# Antibody Fv variants against a DUF7736 domain-containing protein

The target was a DUF7736 domain-containing protein, or possibly one domain of it.

Target sequence: MMDIQRLRNLTTGILHTDIGHVYEDIEAVTGKNGLMTHMIPNMLKAIEPWLKENVTDERYWNKVFDTEHQGEYSLPQPSESERDLMIQRFQAMPDPLLSQFT

Starting Fv, numbered sequentially along each chain: VH: EVQLVESGGGLVQPGGSLRLSCAASGFTFSLYSMNWVRQAPGKGLEWVGEIMFKAFNDTTHYAESVKGRFTISRDDSKNSLYLQMNSLKTEDTAVYYCARQTYFGGDPDPDPYLKDPWGQGTTVTVSS VL: DIVMTQTPLSLSVTPGQPASISCKSSQSLQYSEGKTFFNWVLQKPGQSPQRLIYEVSNRDSGVPDRFSGSGSGTDFTLKISRVEAEDVGVYYCMQFKSKSTFGQGTKLEIK

Predicted starting complex, target first:
Amino acid sequence: MMDIQRLRNLTTGILHTDIGHVYEDIEAVTGKNGLMTHMIPNMLKAIEPWLKENVTDERYWNKVFDTEHQGEYSLPQPSESERDLMIQRFQAMPDPLLSQFT
Amino acid sequence: EVQLVESGGGLVQPGGSLRLSCAASGFTFSLYSMNWVRQAPGKGLEWVGEIMFKAFNDTTHYAESVKGRFTISRDDSKNSLYLQMNSLKTEDTAVYYCARQTYFGGDPDPDPYLKDPWGQGTTVTVSS
Amino acid sequence: DIVMTQTPLSLSVTPGQPASISCKSSQSLQYSEGKTFFNWVLQKPGQSPQRLIYEVSNRDSGVPDRFSGSGSGTDFTLKISRVEAEDVGVYYCMQFKSKSTFGQGTKLEIK
């Protein structure tokens, strides 16, 4: 069971709880430790397809800061192959530190 | 090289308004949260507020002393951070710094002198 | 808000002697498994603030090894093993777990 306010951090792109929860929750979804701040935008994009398949209620995708959307959500644990695909997507993205312009 | 340069400070009367800017260069601005921090003459550092990085759609948070009067915004296409200050009070007199914030892993830049940069500050004086 | 309390607020040290600065937070600064939202910041005379120690104990680049940070949860310490003239300034502890707050600062002076 996952707190809905924490899930909204991942689905809406609007921070509803402390930023530390984002690190914990992305690491739990991907199974990858050591997430650093600059990795977060690409990692969120990498997990988004899986999130959309598993969080189908439109309310999570409305891009609204909504402190009234409270409760717990039963988010399944991704399979090993689902996690591999998330990591493959992440690794295929440009390194944001190397994408600084000249 | 990583740089932050504040501007827009000046002398203003109580009740007035002022807009500060912070120009960023040398790093991918959209990946970082940004802080405004101020220092009144002879006093310590006081956090003013923050604006979150791109993944969190510019979510902002403020110190209670400025909430409702100050607004932080950013324009990632211009590598710029802003502080709109309204209803200024004499206690807002300070040097205002912008500062880059990371949360884990230190500074992600490849520069061997990995620091969260701070600007040189811009002075705001609120006096009647 | 998380309150950060530094002691002492002023420290006068003979060169070559050790110095120690304590910082206590009103709440734990630790998230799960080794993530602690605590830095030390130094402001030298006439300069902008600069980060000195990140994540409790990691020296920033260019910081001499005579500086060390330690602590966990709510109690943190900055130590300077042998104070040098260039170490003068005001040292702030900083939390960034929930909003950000600074300690009051500790002014380090040379005797």

Every structure and every change in binding came from prediction, not measurement.

## 1. VH L31Q

In the starting design, which served as the first reference, VH Leu31 of CDR-H1 lay against target His38 and Pro96. Swapping it for glutamine left predicted binding about the same, and the reference was kept. Gln31 only grazed those residues, while VH Phe53 gained contact with target Thr37. The leucine's packing was probably either minor or easily offset.

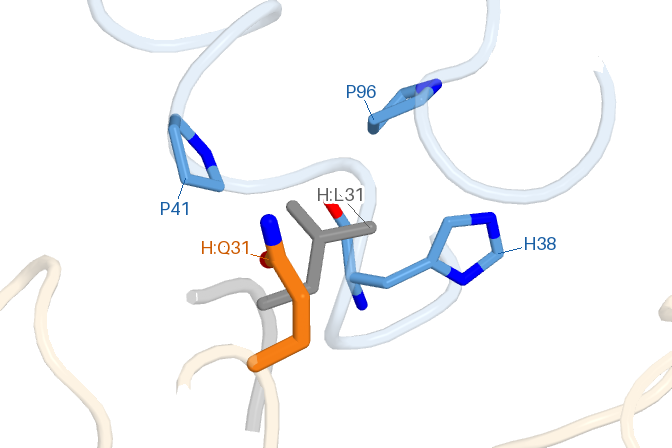
VH L31Q with target His38, Pro41 and Pro96, showing the old side chain in gray, the new one in orange and target residues in blue. These views use one predicted model apiece and draw its polar contacts as dashes; the text counts only contacts that most of the models share.

## 2. VH D107H / VL E33N

Neither VH Asp107 in CDR-H3 nor VL Glu33 in CDR-L1 touched the target consistently. With histidine and asparagine in their places, the variant ranked better and became the reference.

VL Asn33 hydrogen-bonded to target Glu27, whereas VH His107 found no stable partner. Elsewhere, VH Met52 reached target Ile19, and VL Lys35 bonded to the backbone of target Leu35. Removing two negative charges may have eased the approach to the target's acidic side chains, but neither swap was tested alone.

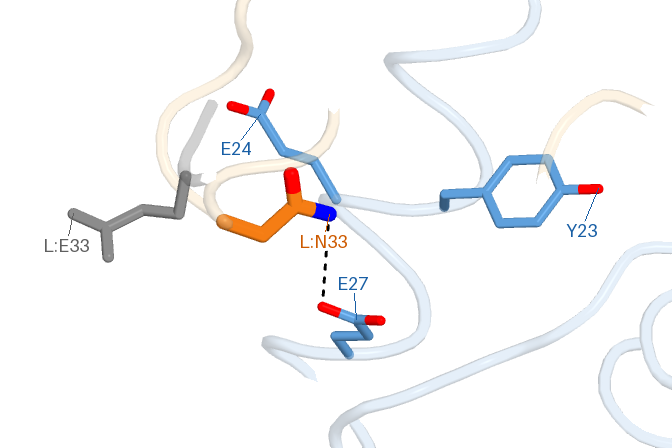
VL E33N with target Tyr23, Glu24 and Glu27.

## 3. VH F56M

VH Phe56 of CDR-H2 sat in a largely nonpolar patch formed by target Gly13, Ile14, Leu15, Ile19, Val22 and Leu44. Methionine here was predicted to be harmless but no improvement, so the reference stood.

Met56 lost target Ile14 and Leu44 but held the rest, while VH Leu31 picked up target Pro41 and VH Thr102 met target Thr37. A flexible hydrophobic side chain apparently filled the patch well enough without a ring.

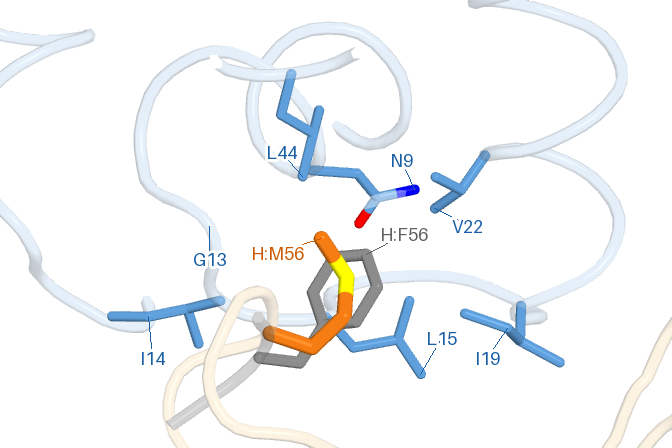
VH F56M among target Gly13, Ile14, Leu15, Ile19, Val22 and Leu44.

## 4. VH Y103E

VH Tyr103 in CDR-H3 rested on target Ile19 and Tyr23, and its backbone hydrogen-bonded to target Thr37. The glutamate variant ranked level with the reference and was not carried forward. Glu103 instead lay against target Thr37 and hydrogen-bonded to target His38, suggesting that a polar contact made up for the lost aromatic packing.

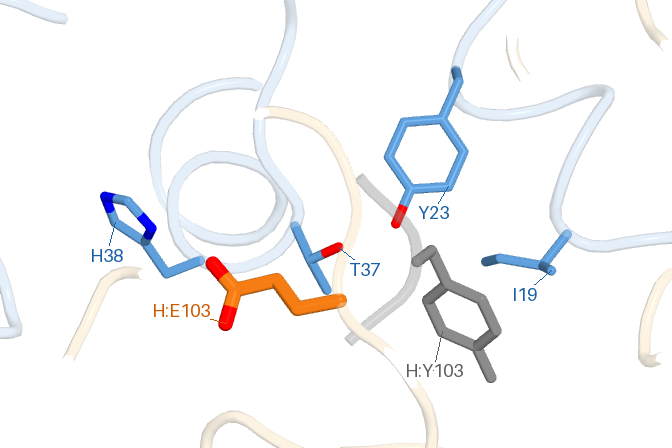
VH Y103E with target Ile19, Tyr23, Thr37 and His38.

## 5. VH G105L / VL N33Y

VH Gly105 in CDR-H3 only brushed target Met36, and VL Asn33 held its hydrogen bond to target Glu27. Swapping them for leucine and tyrosine made predicted binding far weaker, and the pair was dropped.

VH Leu105 contacted target Tyr23, while VL Tyr33 lay against the target's Glu27 and Asn33 without the hydrogen bond. VH Tyr103 and Tyr113 gained contacts, but VH Met52 left target Ile19, and two backbone-to-backbone bonds disappeared: VH Asn57 to target Gly13 and VH Phe104 to target Thr37. The added bulk may have shifted the loops, though either swap could have been responsible.

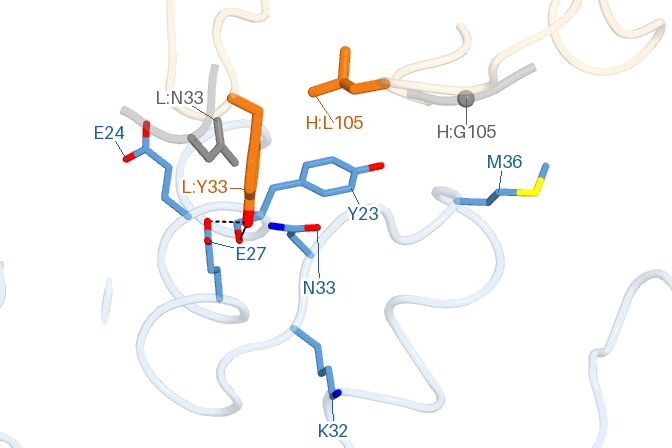
VH G105L / VL N33Y with target Tyr23, Glu27, Asn33 and Met36.

## 6. VH T28K / VH F56A

VH Thr28 in CDR-H1 hydrogen-bonded to target Gln100 through both backbone and side chain, and VH Phe56 filled the patch around target Leu15, Ile19 and Val22. The variant with lysine and alanine was far inferior by the score and was set aside.

The complex could not be modelled with confidence, so its contacts were unknown. Alanine may have left empty a space that phenylalanine and methionine could fill, but a cost from the lysine could not be excluded.

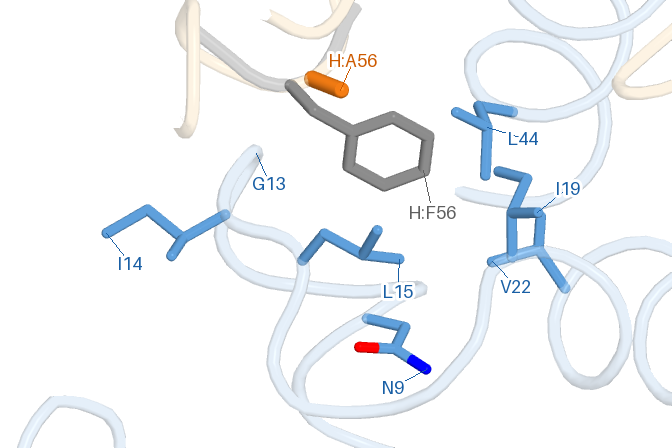
VH F56A laid onto the reference's pose, with target Gly13, Ile14, Leu15, Ile19, Val22 and Leu44.

## 7. VH F104P

The ring of VH Phe104 in CDR-H3 leaned on target Tyr23, and its backbone hydrogen-bonded to target Thr37. Proline was predicted to be helpful, and this variant became the reference.

Pro104 scarcely reached target Tyr23 and made no bonds to Thr37. The bonds from VH Asn57 to target Gly13 and from VL Lys35 to target Leu35 also went. The contacts therefore did not explain the gain; proline may have stiffened the loop in a suitable shape.

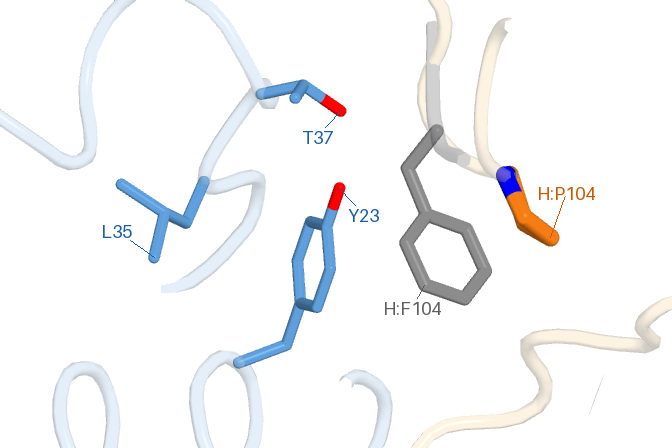
VH F104P with target Tyr23, Leu35 and Thr37.

## 8. VL Y31H

VL Tyr31 in CDR-L1 hydrogen-bonded to target Asp18 and lay along the target helix at Gly20, His21 and Glu24. The histidine variant ranked worse, so tyrosine stayed.

His31 kept the bond and touched target Asp18, Gly20 and His21, but no longer Glu24. VH Met52 also lost target Ile19. The smaller ring probably covered the helix less well.

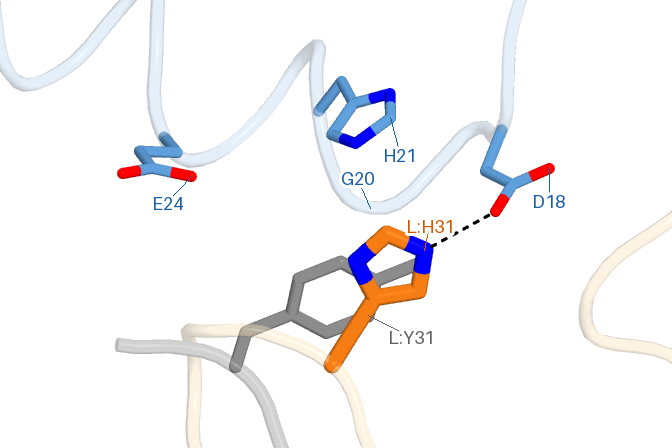
VL Y31H with target Asp18, Gly20, His21 and Glu24.

## 9. VH F53M / VH G106R

VH Phe53 in CDR-H2 bridged target Ile19, Thr37 and Ile40, while VH Gly106 in CDR-H3 skimmed target Met36 and Thr37. Predicted binding was weaker with methionine and arginine, and neither was kept.

VH Met53 retained only target Thr37, and VH Arg106 settled against target Met36. VH Asn57 gained target Ile14, but VH Thr28 lost a bond to target Gln100 and VH Met52 left target Ile19. Reduced packing against the isoleucines was a plausible cause, though the arginine's share could not be separated.

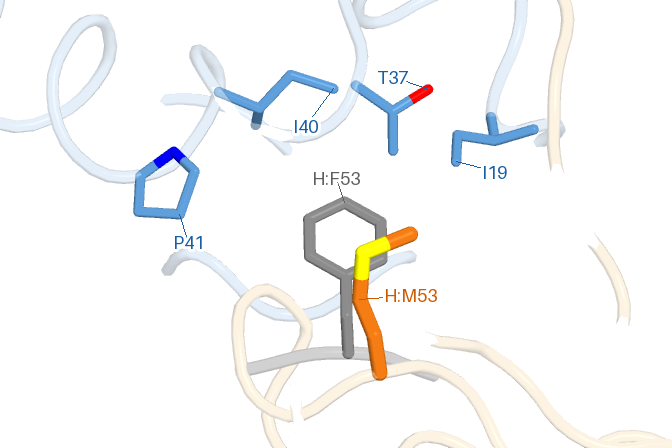
VH F53M with target Ile19, Thr37, Ile40 and Pro41.

## 10. VL K35R

In the reference, VL Lys35 of CDR-L1 touched only target Tyr23. The arginine variant was superior by the score and took over as the reference.

Arg35 kept that contact and added a salt bridge to target Glu27 and a hydrogen bond to the backbone of target Leu35. VH Asn57 regained its bond to target Gly13, although VH Phe56 lost touch with that glycine and VL Tyr31 lost its bond to target Asp18. Arginine's broad guanidinium group probably engaged the acid and the backbone together more readily than lysine's single amine could.

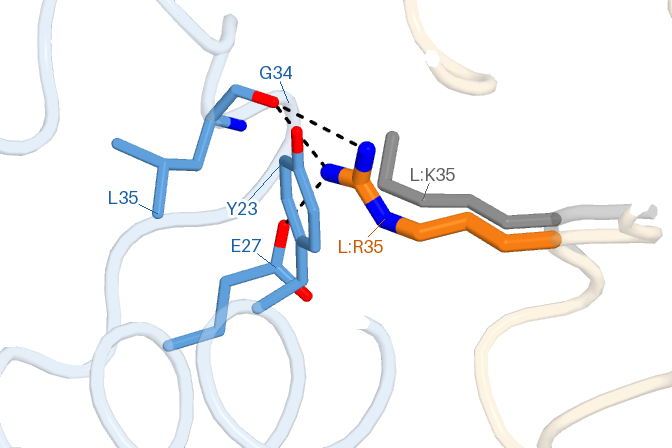
VL K35R with target Tyr23, Glu27, Gly34 and Leu35.

## 11. VL R35W

Tryptophan replaced VL Arg35, which linked target Tyr23, Glu27 and Leu35. The swap was predicted to be very harmful, and arginine was retained.

Trp35 still lay on target Tyr23 but made neither polar contact, and VL Asn33 lost its bond to target Glu27. Contacts also shifted in CDR-H2, where VH Asn57 gained bonds to the backbone of target Thr12 and Gly13. Aromatic packing apparently could not replace the polar network around Glu27.

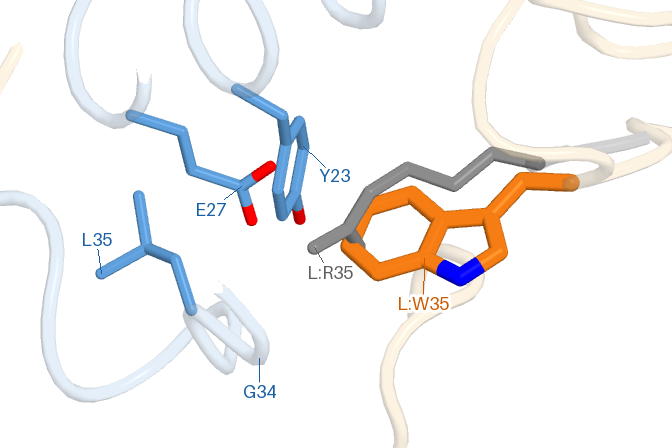
VL R35W with target Tyr23, Glu27, Gly34 and Leu35.

## 12. VL F37V

VL Phe37 in CDR-L1 covered target Ile19 and Gly20. With valine there, the variant ranked far worse, leaving the reference unchanged.

Val37 made no lasting contact. VH Met52, Phe53 and Pro108 lost target Ile19, Thr37 and His38 respectively, although VH Leu31 and Tyr103 gained contacts. Glycine leaves a helix surface open to a flat ring, and valine was probably too short to reach it.

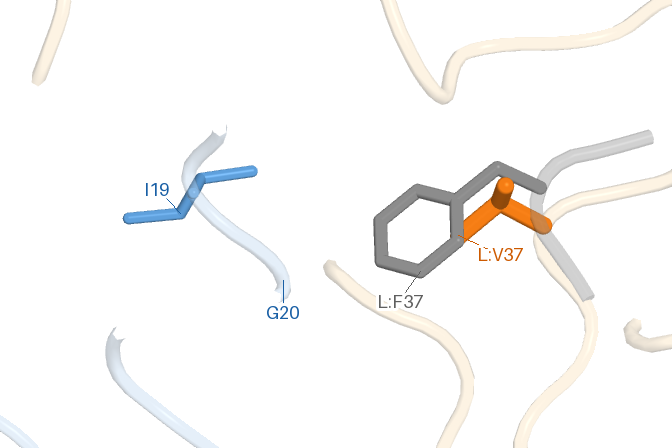
VL F37V with target Ile19 and Gly20.

## 13. VH K54R

VH Lys54 in CDR-H2 had no regular partner on the target. Arginine made little difference to predicted binding and was not adopted. Arg54 came just within reach of target Pro41, which VH Phe53 now also contacted. The position seemed too peripheral for a swap of like charges to matter.

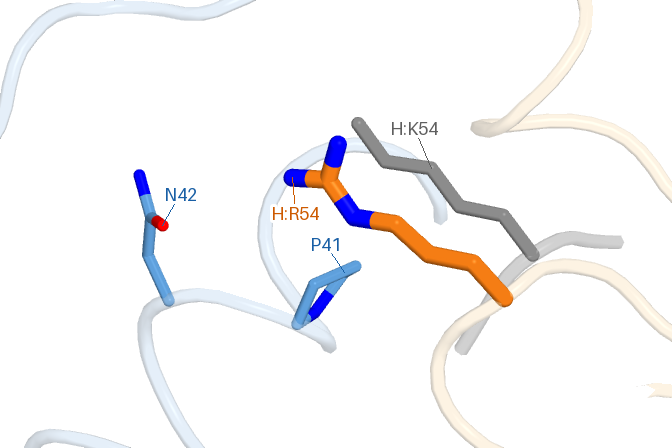
VH K54R with target Pro41 and Asn42.

## 14. VL F37L

This variant put leucine in place of VL Phe37, the ring over target Ile19 and Gly20. Predicted binding was much weaker, and phenylalanine stayed.

Like valine, Leu37 failed to hold contact with the target. Despite some gains in VH, the contacts of VH Met52 with target Ile19 and VH Phe53 with target Thr37 were lost again, as was the bond from VL Ser98 to target Asp18. The two swaps suggested that the site needed the ring's reach and flatness as well as hydrophobicity.

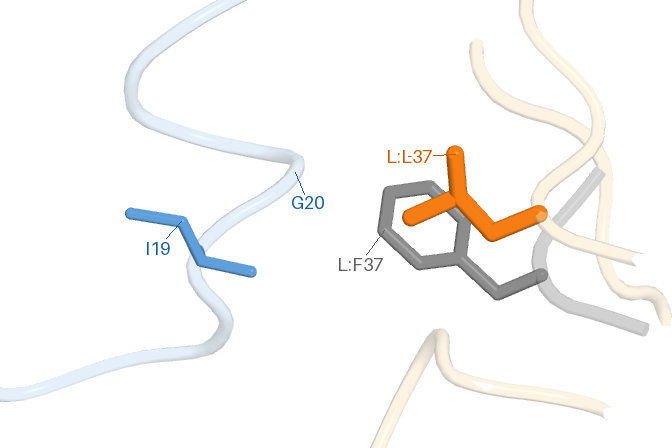
VL F37L with target Ile19 and Gly20.

## 15. VL R35H

VL Arg35, the partner of target Tyr23, Glu27 and Leu35, was swapped for histidine. By the score the variant was far inferior, and the reference stood.

His35 had no persistent contact, and VL Asn33 again lost its bond to target Glu27. VH Pro108 gained target Met36, and VL Tyr31 bonded to target Asp18. Being shorter and mostly uncharged, histidine probably lacked both the reach and the charge that arginine supplied.

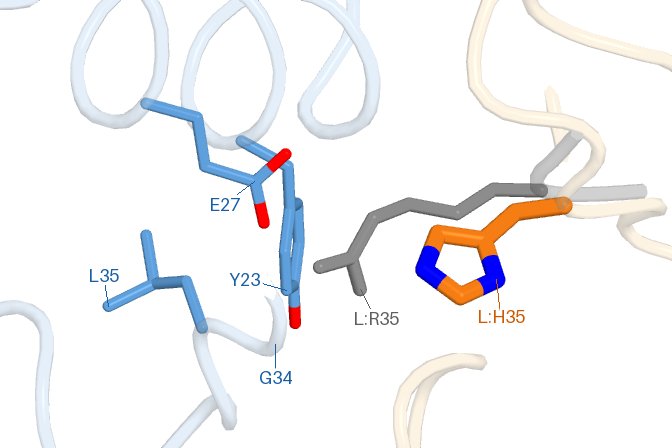
VL R35H with target Tyr23, Glu27, Gly34 and Leu35.

## The final design and what the target wants

Variant 10 was the best overall. It carried VH F104P / VH D107H / VL E33N / VL K35R, ranked far better than the start and had a confidently predicted interface.

Final Fv: VH: EVQLVESGGGLVQPGGSLRLSCAASGFTFSLYSMNWVRQAPGKGLEWVGEIMFKAFNDTTHYAESVKGRFTISRDDSKNSLYLQMNSLKTEDTAVYYCARQTYPGGHPDPDPYLKDPWGQGTTVTVSS VL: DIVMTQTPLSLSVTPGQPASISCKSSQSLQYSNGRTFFNWVLQKPGQSPQRLIYEVSNRDSGVPDRFSGSGSGTDFTLKISRVEAEDVGVYYCMQFKSKSTFGQGTKLEIK

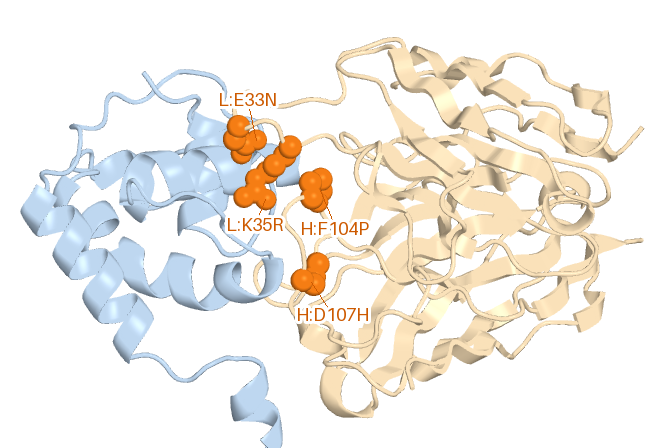
The final complex, with the target in pale blue, the binder in pale orange and side chains that differ from the start as orange spheres.

The predictions favored hydrophobic cover around target Ile19, supplied by VH Met52, Phe53, Phe56 and Tyr103 and by VL Phe37. VH 56 accepted methionine, and VH 103 accepted a glutamate that found other partners. Along the helix at target Gly20, large aromatic rings were preferred: phenylalanine at VL 37 and tyrosine at VL 31.

Beside this patch, they favored polar partners for target Glu27, above all arginine at VL 35. Asparagine at VL 33 bonded to the same glutamate, though its predicted benefit was seen only together with histidine at VH 107. Proline was preferred to phenylalanine at VH 104 despite making little contact.

The swaps to avoid, by these predictions, were smaller aliphatic residues at VL 37, tryptophan or histidine at VL 35, and histidine at VL 31. VH G105L / VL N33Y, VH T28K / VH F56A and VH F53M / VH G106R were also disfavored, but were assessed only as pairs.